# Design review: a nanobody against a tick thyropin

A phenylalanine on a β-strand sits at the heart of this site on the putative thyropin of Amblyomma cajennense. Around it lie more aromatic side chains, a leucine-rich loop and a helix bearing both positive and negative charges.

Target sequence: MTRSAPWVLVTFALIGYIYCAHTGETDCQRRRRNEQRATRNLTGLLVPECDERGEYKAIQCFGEVVGGGRPFCACYDREFGQIKGPSRKLRSCNCVREHYEWERRRGANRGDEPRCNGTSGEYNPVQCSTDQHWCVDSDTGALLGNKQAGGCSSDLSHISCGTRRL

Starting nanobody (VHH): QVQLVETGGGLVQAGGSLRLSCATSGFTSSIFYMGWYRQAPGKERELVASILSDGTTYYADSVKGRFTISRDNAKNTISLEMNSLKPDDTAVYYCNIALADDPFQENWGQGTQVTVSS

Structure prediction before any mutation:
């Protein structure tokens, strides 16, 4: 395959970027449309789920559910790829994706490291910073109640946050 | 480059048997999903049998008890053993895999013809 000059590649990239921003079709939406195009009835084919903004949903679950049991699921970043799984033990991927994004942030805006259950992908019920801890919803990470003194180096193992989910 | 090559198709009389094989290569991730699909002339492609990385299998109702899907991880091959073949099983059979590192990427073979005469 031959490639155009660098000027031409830059021009096509800009036009493609502007077109995508204008039309709103994302990579997830394009891949979903392409997977469904060939047949309306194709069972077993893996098709991504996109959120209302057209980004990949954080949790993607696959396959036929035969004989009971949980489906295999995987955690996806917003645009480009799988970041965890597949596993039948995943229950949420919001924390996993936030942690993936946290790892890539730099400087003062990085924020606190989200603490995730390595098996289920959920937020650990207790989150912490250098000097505070707080309870969160296991799926959404939303603050429950108030932040308390005592950071990650404190013994937090006996804190009870309940099981509320938003 | 992921490559899938189906073999084992052919002409067989009703009641006969065939064994299809799918040789896979060109990847380093593990195979998460393997499926055999078929498409008869003028019909939509349909799932025949599948197997997941944990050994869980699925079979279409029309082939249950007659077809067996299996995998050989050491040879990177997927097989479909087809017994008690019927003329309605006549189709092009396609192998499909999904890799664990990108399960949404489709990876199809070129297909192998199975013809069952009465």
């Amino acid at each position: 395959m031959t490639r155009s000059a660098p000027w031409v590649l830059v021009t096509f990239a800009l036009i493609g970027y502007i077109y995508c921003a204008h039309t709103g079709e994302t990579d997830c939406q394009r891949r979903r449309r392409n997977e469904q195009r060939a047949t309306r009835n194709l069972t077993g084919l893996l098709v991504p789920e996109c959120d209302e903004r057209g980004e990949y949903k954080a949790i993607q679950c696959f396959g036929e559910v035969v004989g009971g049991g949980r489906p295999f699921c995987a955690c996806y970043d917003r645009e480009f790829g799988q970041i965890k799984g597949p596993s039948r033990k995943l229950r949420s991927c919001n924390c996993v994706r936030e942690h993936y994004e946290w790892e890539r942030r730099r400087g003062a805006n990085r924020g606190d490291e989200p603490r995730c259950n390595g098996t289920s992908g959920e937020y650990n019920p207790v989150q912490c910073s250098t000097d505070q801890h707080w309870c969160v919803d296991s799926d959404t990470g939303a603050l429950l109640g108030n932040k308390q003194a005592g950071g990650c180096s404190s013994d937090l193992s006996h804190i009870s946050c309940g099981t509320r989910r938003l | 480059q992921v490559q899938l090559v189906e073999t084992g198709g052919g002409l067989v009389q009703a009641g006969g048997s065939l064994r299809l094989s799918c040789a896979t290569s060109g990847f380093t991730s593990s195979i998460f999903y393997m499926g055999w699909y078929r498409q008869a002339p003028g019909k939509e492609r349909e799932l025949v049998a599948s197997i997941l990385s944990d050994g869980t299998t699925y079979y279409a109702d029309s082939v249950k008890g007659r077809f067996t899907i299996s995998r050989d991880n050491a040879k990177n091959t997927i097989s479909l053993e087809m017994n008690s073949l019927k003329p309605d099983d006549t189709a092009v059979y396609y192998c499909n895999i999904a890799l664990a590192d990108d399960p949404f990427q489709e990876n199809w073979g070129q297909g192998t013809q199975v013809t069952v005469s009465s």

Nothing here has been assayed; every structure and every effect on binding is a model's prediction. Numbering runs sequentially along each chain and follows no antibody scheme.

The starting design, which is the first lead, meets that phenylalanine, target Phe62, with Phe32 of CDR1 and Pro103 and Phe104 of CDR3. Its CDR2 lies against target Phe72 and Arg88, and its framework reaches target Leu42.

## Asp54Leu

Swapping in Asp54Leu is predicted to leave the nanobody a weaker binder of the target. In CDR2, Asp54 rests against target Phe72 and forms a salt bridge with target Arg88. Leucine could suit the ring but cannot pair with the arginine, which probably accounts for the loss. The variant has no reliable pose to confirm this.

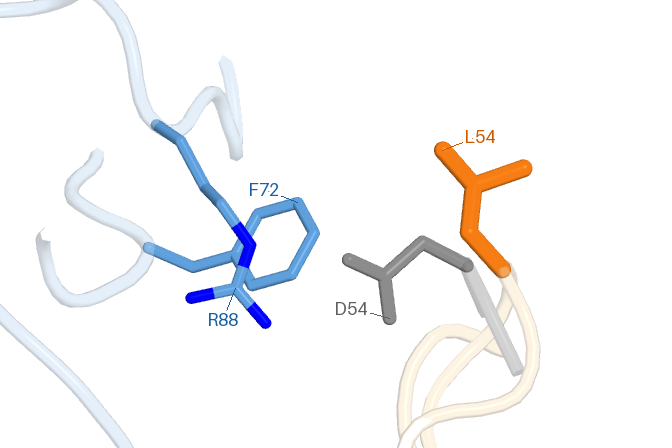
Asp54Leu laid onto the earlier pose, with the old side chain in gray, the new one in orange, and target Phe72 and Arg88 in blue. Dashes in these pictures mark polar contacts in a single prediction; only those that persist from model to model count as bonds in the text.

## Ser50Asp/Phe104Pro

When Ser50Asp/Phe104Pro is introduced, the modelled complex is weaker. Binder Ser50, in CDR2, has no lasting contact with the target, whereas Phe104 sits in a pocket formed by target Leu46, Val47, Pro48, Gln60, Phe62 and Tyr76. Proline would fill less of it and constrain CDR3, while aspartate adds a charge with no obvious partner. The new arrangement is uncertain, and either mutation could be responsible.

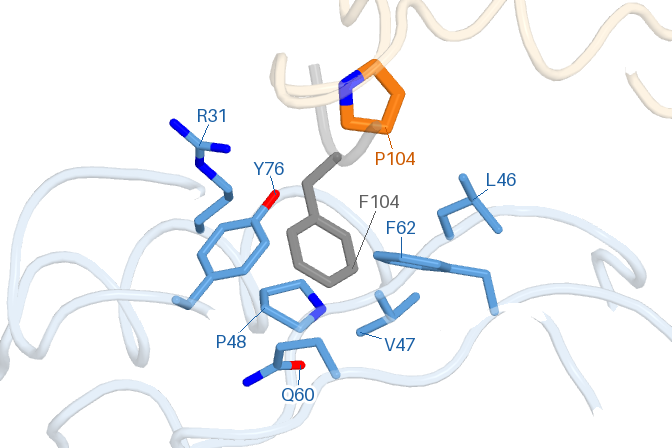
Phe104Pro laid onto the earlier pose, among target Leu46, Pro48, Gln60, Phe62 and Tyr76.

## Ser53Gly

The Ser53Gly mutation reduces predicted affinity for the target. Binder Ser53 only grazes target Phe72, and the variant cannot be placed with confidence, so contacts do not explain the result. Glycine may loosen the CDR2 turn that positions its neighbours Leu52 and Asp54.

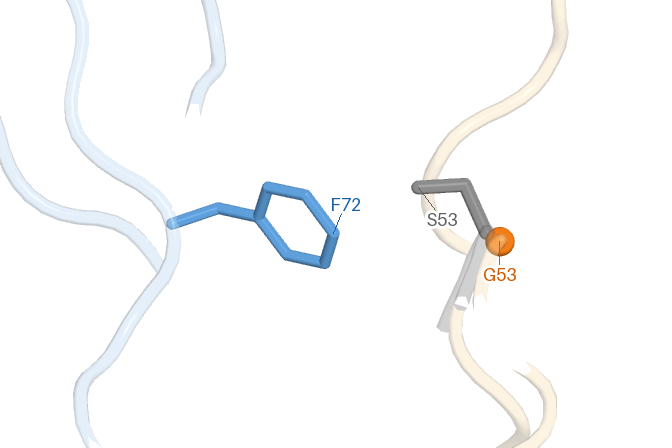
Ser53Gly beside target Phe72.

## Tyr33Asn

With Tyr33Asn introduced, the computed affinity falls, and the starting design remains the current lead. This CDR1 tyrosine makes no consistent target contact in that design, and the variant's binding mode is unresolved. One possibility is that the ring supports the binder's loops in a way that a small polar side chain cannot.

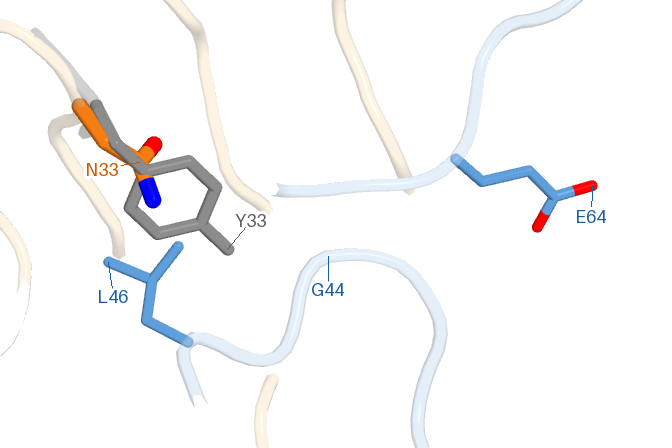
Tyr33Asn with target Gly44, Leu46 and Glu64.

## Glu106Asn

Predicted binding after Glu106Asn is stronger. Glu106, in CDR3, holds a negative charge close to Glu35 on the target's helix. The neutral asparagine hydrogen-bonds to that glutamate and lies against target Leu45, which the binder's framework residues Tyr37 and Trp108 now reach as well. Relief of charge repulsion is the likely cause, and this variant becomes the current lead.

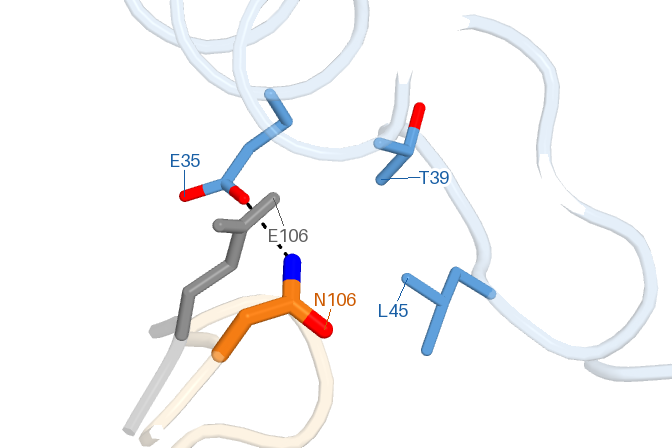
Glu106Asn with target Glu35, Thr39 and Leu45.

## Pro103Ile

After Pro103Ile, the binder is expected to hold the target more tightly than the current lead does. The CDR3 proline touches target Phe62, Gln82 and Pro86. Isoleucine sits against target Ala74 and Pro86 and makes a backbone hydrogen bond to Gln82. It plausibly helps by combining a well-fitting nonpolar side chain with the backbone NH that proline lacks.

Elsewhere, binder Tyr33 and Leu52 reach target Phe62 and binder Glu44 meets target Arg40, while some framework contacts with target Leu42 and Thr43 lapse. Pro103Ile is carried forward with Glu106Asn.

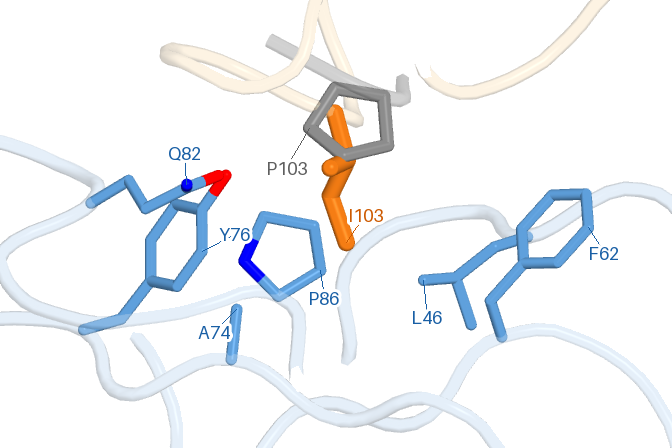
Pro103Ile with target Phe62, Ala74, Gln82 and Pro86.

## Asp102Glu/Phe104Ile

Swapping in Asp102Glu/Phe104Ile is predicted to leave a far weaker binder. In the current lead, Asp102 forms a salt bridge with target Arg31 and a hydrogen bond with target Tyr76, while binder Phe104 occupies its pocket. Glutamate keeps the charge but may overshoot those partners, and isoleucine, branched next to the backbone, may fit the pocket poorly. No dependable pose emerges, and the two effects cannot be separated.

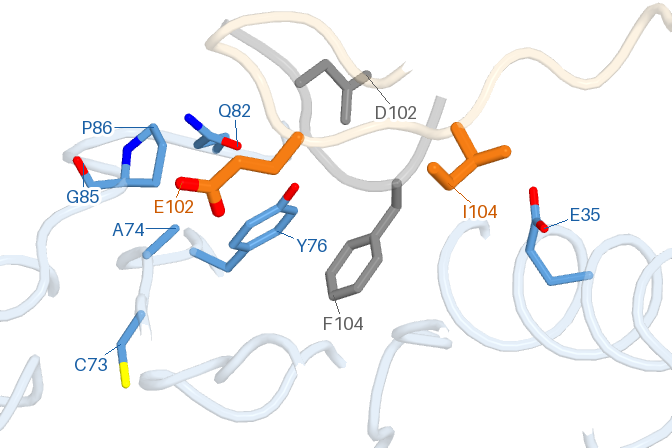
Asp102Glu/Phe104Ile laid onto the earlier pose, with target Glu35, Ala74, Tyr76, Gln82 and Pro86.

## Ile103Phe

When Ile103Phe is introduced, the computed complex is weaker. The ring keeps isoleucine's contacts with target Ala74 and Pro86 and spreads to Phe62, Cys73, Tyr76 and Gln82, while the backbone hydrogen bond moves from target Gln82 to Tyr76. However, binder Asp102 loses its bond to target Tyr76, and binder Leu52 leaves target Phe62. The larger side chain appears to gain contacts at its neighbours' expense.

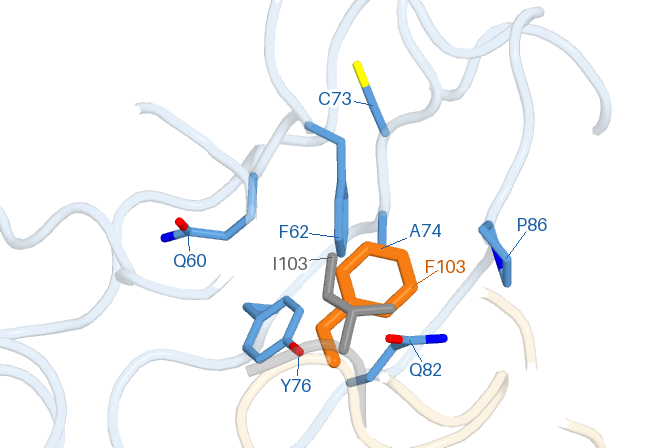
Ile103Phe with target Phe62, Cys73, Ala74, Tyr76, Gln82 and Pro86.

## Asn106Arg

The Asn106Arg mutation is roughly neutral for predicted affinity. Arginine replaces the hydrogen bond to target Glu35 with a salt bridge, and binder Ile103 gains packing and a backbone hydrogen bond with target Tyr76. The cost of ordering and desolvating a long charged side chain may offset these gains. Removing the negative charge thus seems to matter more than reversing it, and the current lead keeps Asn106.

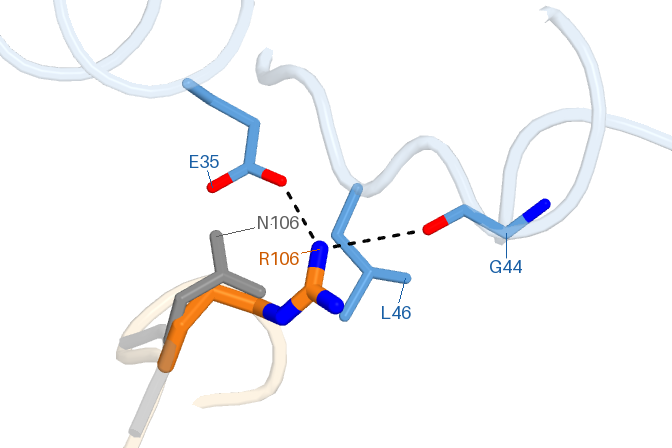
Asn106Arg with target Glu35, Gly44 and Leu46.

## Ile103Leu

With Ile103Leu introduced, the modelled affinity falls. Leucine touches target Leu46, Phe62, Gln82 and Pro86, but gives up isoleucine's contact with Ala74 and its backbone bond to Gln82. Binder Tyr33 and Leu52 also part from target Phe62, and binder Asp102 no longer bonds to target Tyr76. Moving the branch one carbon outward apparently changes how the loop seats.

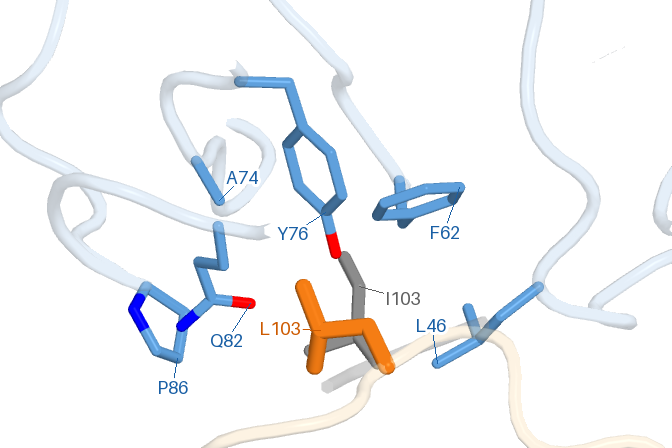
Ile103Leu with target Leu46, Phe62, Ala74, Gln82 and Pro86.

## Ile103Thr

Binding after Ile103Thr is predicted to be much weaker. Threonine shares isoleucine's β-branch, but it is shorter and would bring a hydroxyl to the nonpolar surface of target Ala74 and Pro86. This suggests that branching alone is insufficient, although the variant's structure is too uncertain to show what changes.

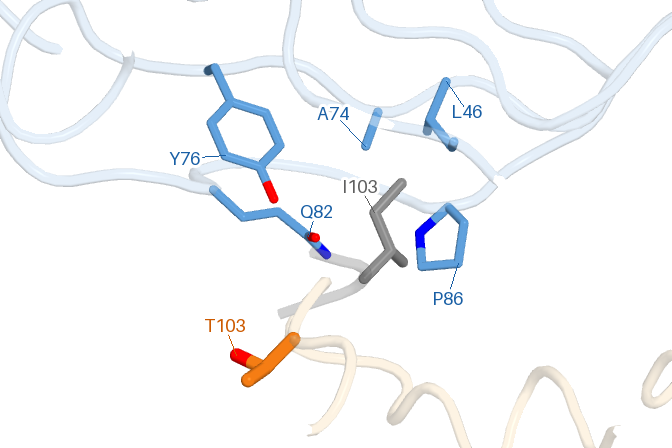
Ile103Thr laid onto the earlier pose, with target Leu46, Ala74, Tyr76, Gln82 and Pro86.

## Ala98Val/Phe104Leu

After Ala98Val/Phe104Leu, the binder is predicted to grip the target more tightly than the current lead does. Near the base of CDR3, Ala98 has no stable target contact, and valine only brushes target Phe62. Leu104 keeps the phenylalanine's contacts with target Leu46, Pro48, Gln60 and Tyr76, trades Val47 for Tyr56, and adds a backbone hydrogen bond to Tyr76.

Binder Tyr33, Arg45 and Thr56 gain contacts with target Val66, Leu42 and Gly67 respectively, while binder Glu44 and Asn106 lose packing against target Arg40 and Glu35. Leucine makes the more visible change, but valine could be bracing the loop, so neither can take sole credit. Both join the current lead.

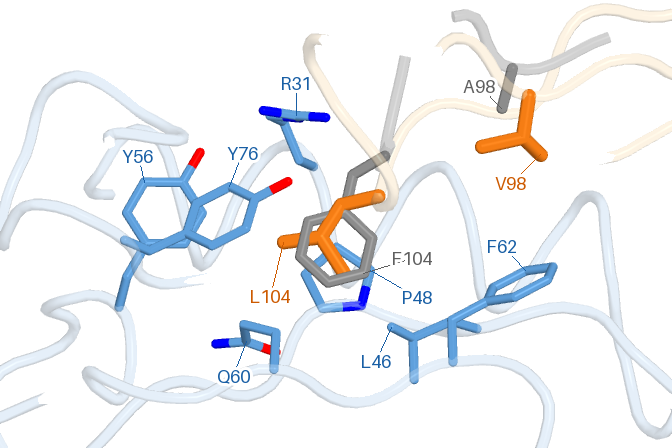
Ala98Val/Phe104Leu with target Leu46, Pro48, Tyr56, Gln60, Phe62 and Tyr76.

## Asp102Trp

Swapping in Asp102Trp is expected to leave the nanobody a far weaker binder. The salt bridge to target Arg31 and the hydrogen bond to target Tyr76 disappear, and the indole lies against target Leu46, Phe62, Ala74 and Pro86. Target Tyr76 also loses its packing with binder Ile103 and its bond to the backbone of binder Leu104. The added hydrophobic surface seems a poor exchange for a polar anchor that keeps CDR3 in register.

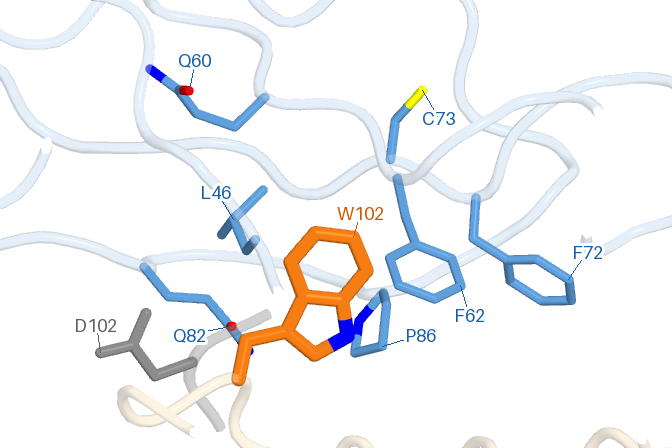
Asp102Trp with target Leu46, Phe62, Phe72, Gln82 and Pro86.

## Asp101Glu

When Asp101Glu is introduced, the predicted strength of the complex is essentially no different. Either acid at this CDR3 position makes only glancing contact with target Gln82, which probably explains the tolerance. Binder Ala100 picks up a contact with target Pro86 without evident benefit, and Asp101 stays.

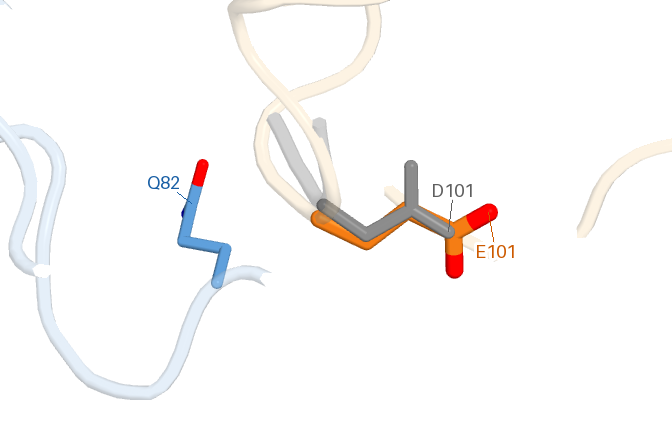
Asp101Glu beside target Gln82.

## Ile103Leu alongside Val98 and Leu104

In this background, the Ile103Leu mutation reduces computed affinity. In the current lead, Ile103 now touches target Leu46, Ala74, Tyr76 and Pro86, with backbone hydrogen bonds to Tyr76 and Gln82. Leucine preserves those bonds but loses the packing against Leu46 and Tyr76. Its failure to match isoleucine in either background points to side-chain shape, and Ile103 is retained.

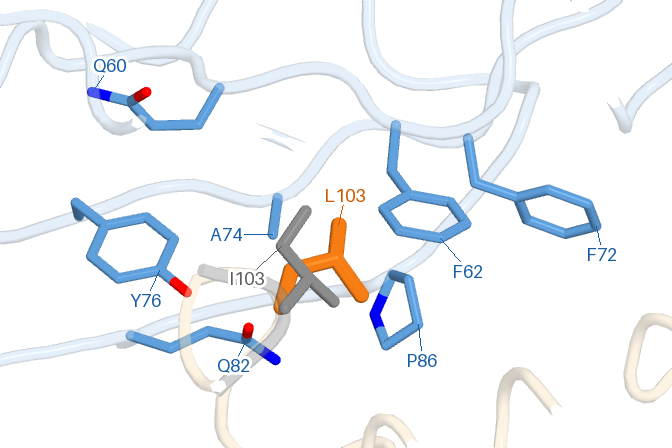
Ile103Leu with target Phe62, Ala74, Tyr76, Gln82 and Pro86.

## Ala98Val/Pro103Ile/Phe104Leu/Glu106Asn

The best design overall carries these four CDR3 mutations. It is predicted to bind far better than the starting nanobody, and its interface is modelled with confidence.

Final sequence: QVQLVETGGGLVQAGGSLRLSCATSGFTSSIFYMGWYRQAPGKERELVASILSDGTTYYADSVKGRFTISRDNAKNTISLEMNSLKPDDTAVYYCNIVLADDILQNNWGQGTQVTVSS

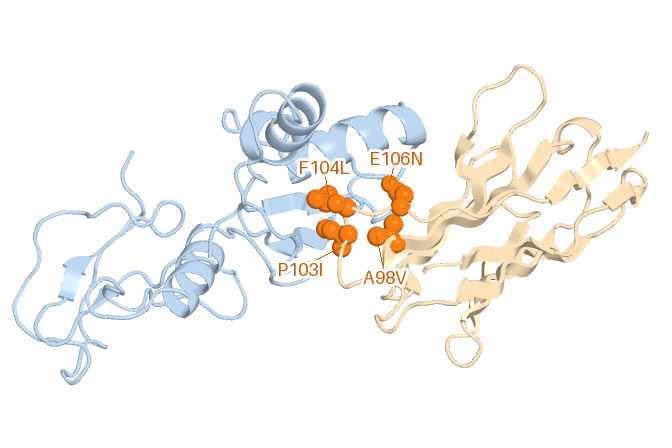
The whole final complex, with the target in pale blue, the binder in pale orange and the side chains that differ from the start as orange spheres.

## What this target wants from a binder

The predictions favor a CDR3 with a short acidic anchor followed by closely fitted aliphatic side chains. Binder Asp102 ties the loop to target Arg31 and Tyr76. At binder position 103, isoleucine against target Ala74 and Pro86 is preferred to proline, leucine, phenylalanine and especially threonine. Leucine at 104, tested only together with Val98, suits the pocket lined by target Leu46, Pro48, Tyr56, Gln60 and Tyr76. Position 106, facing target Glu35, does about equally well with asparagine or arginine.

Outside CDR3, the predictions favor keeping binder Asp54 opposite target Arg88, with Ser53 beside it and Tyr33 in CDR1. Binder Phe32 and Leu52 cover target Phe62 and Phe72, and binder Tyr37 and Trp108 cover target Leu42 and Leu45, although no variant tests these positions.

The models argue against an acid at binder position 106, hydrophobic replacements for the salt-bridging aspartates, and the pairs Ser50Asp/Phe104Pro and Asp102Glu/Phe104Ile. They also disfavor bulky aromatics at 102 and 103, which touch more of the target but appear to unseat the residues around them.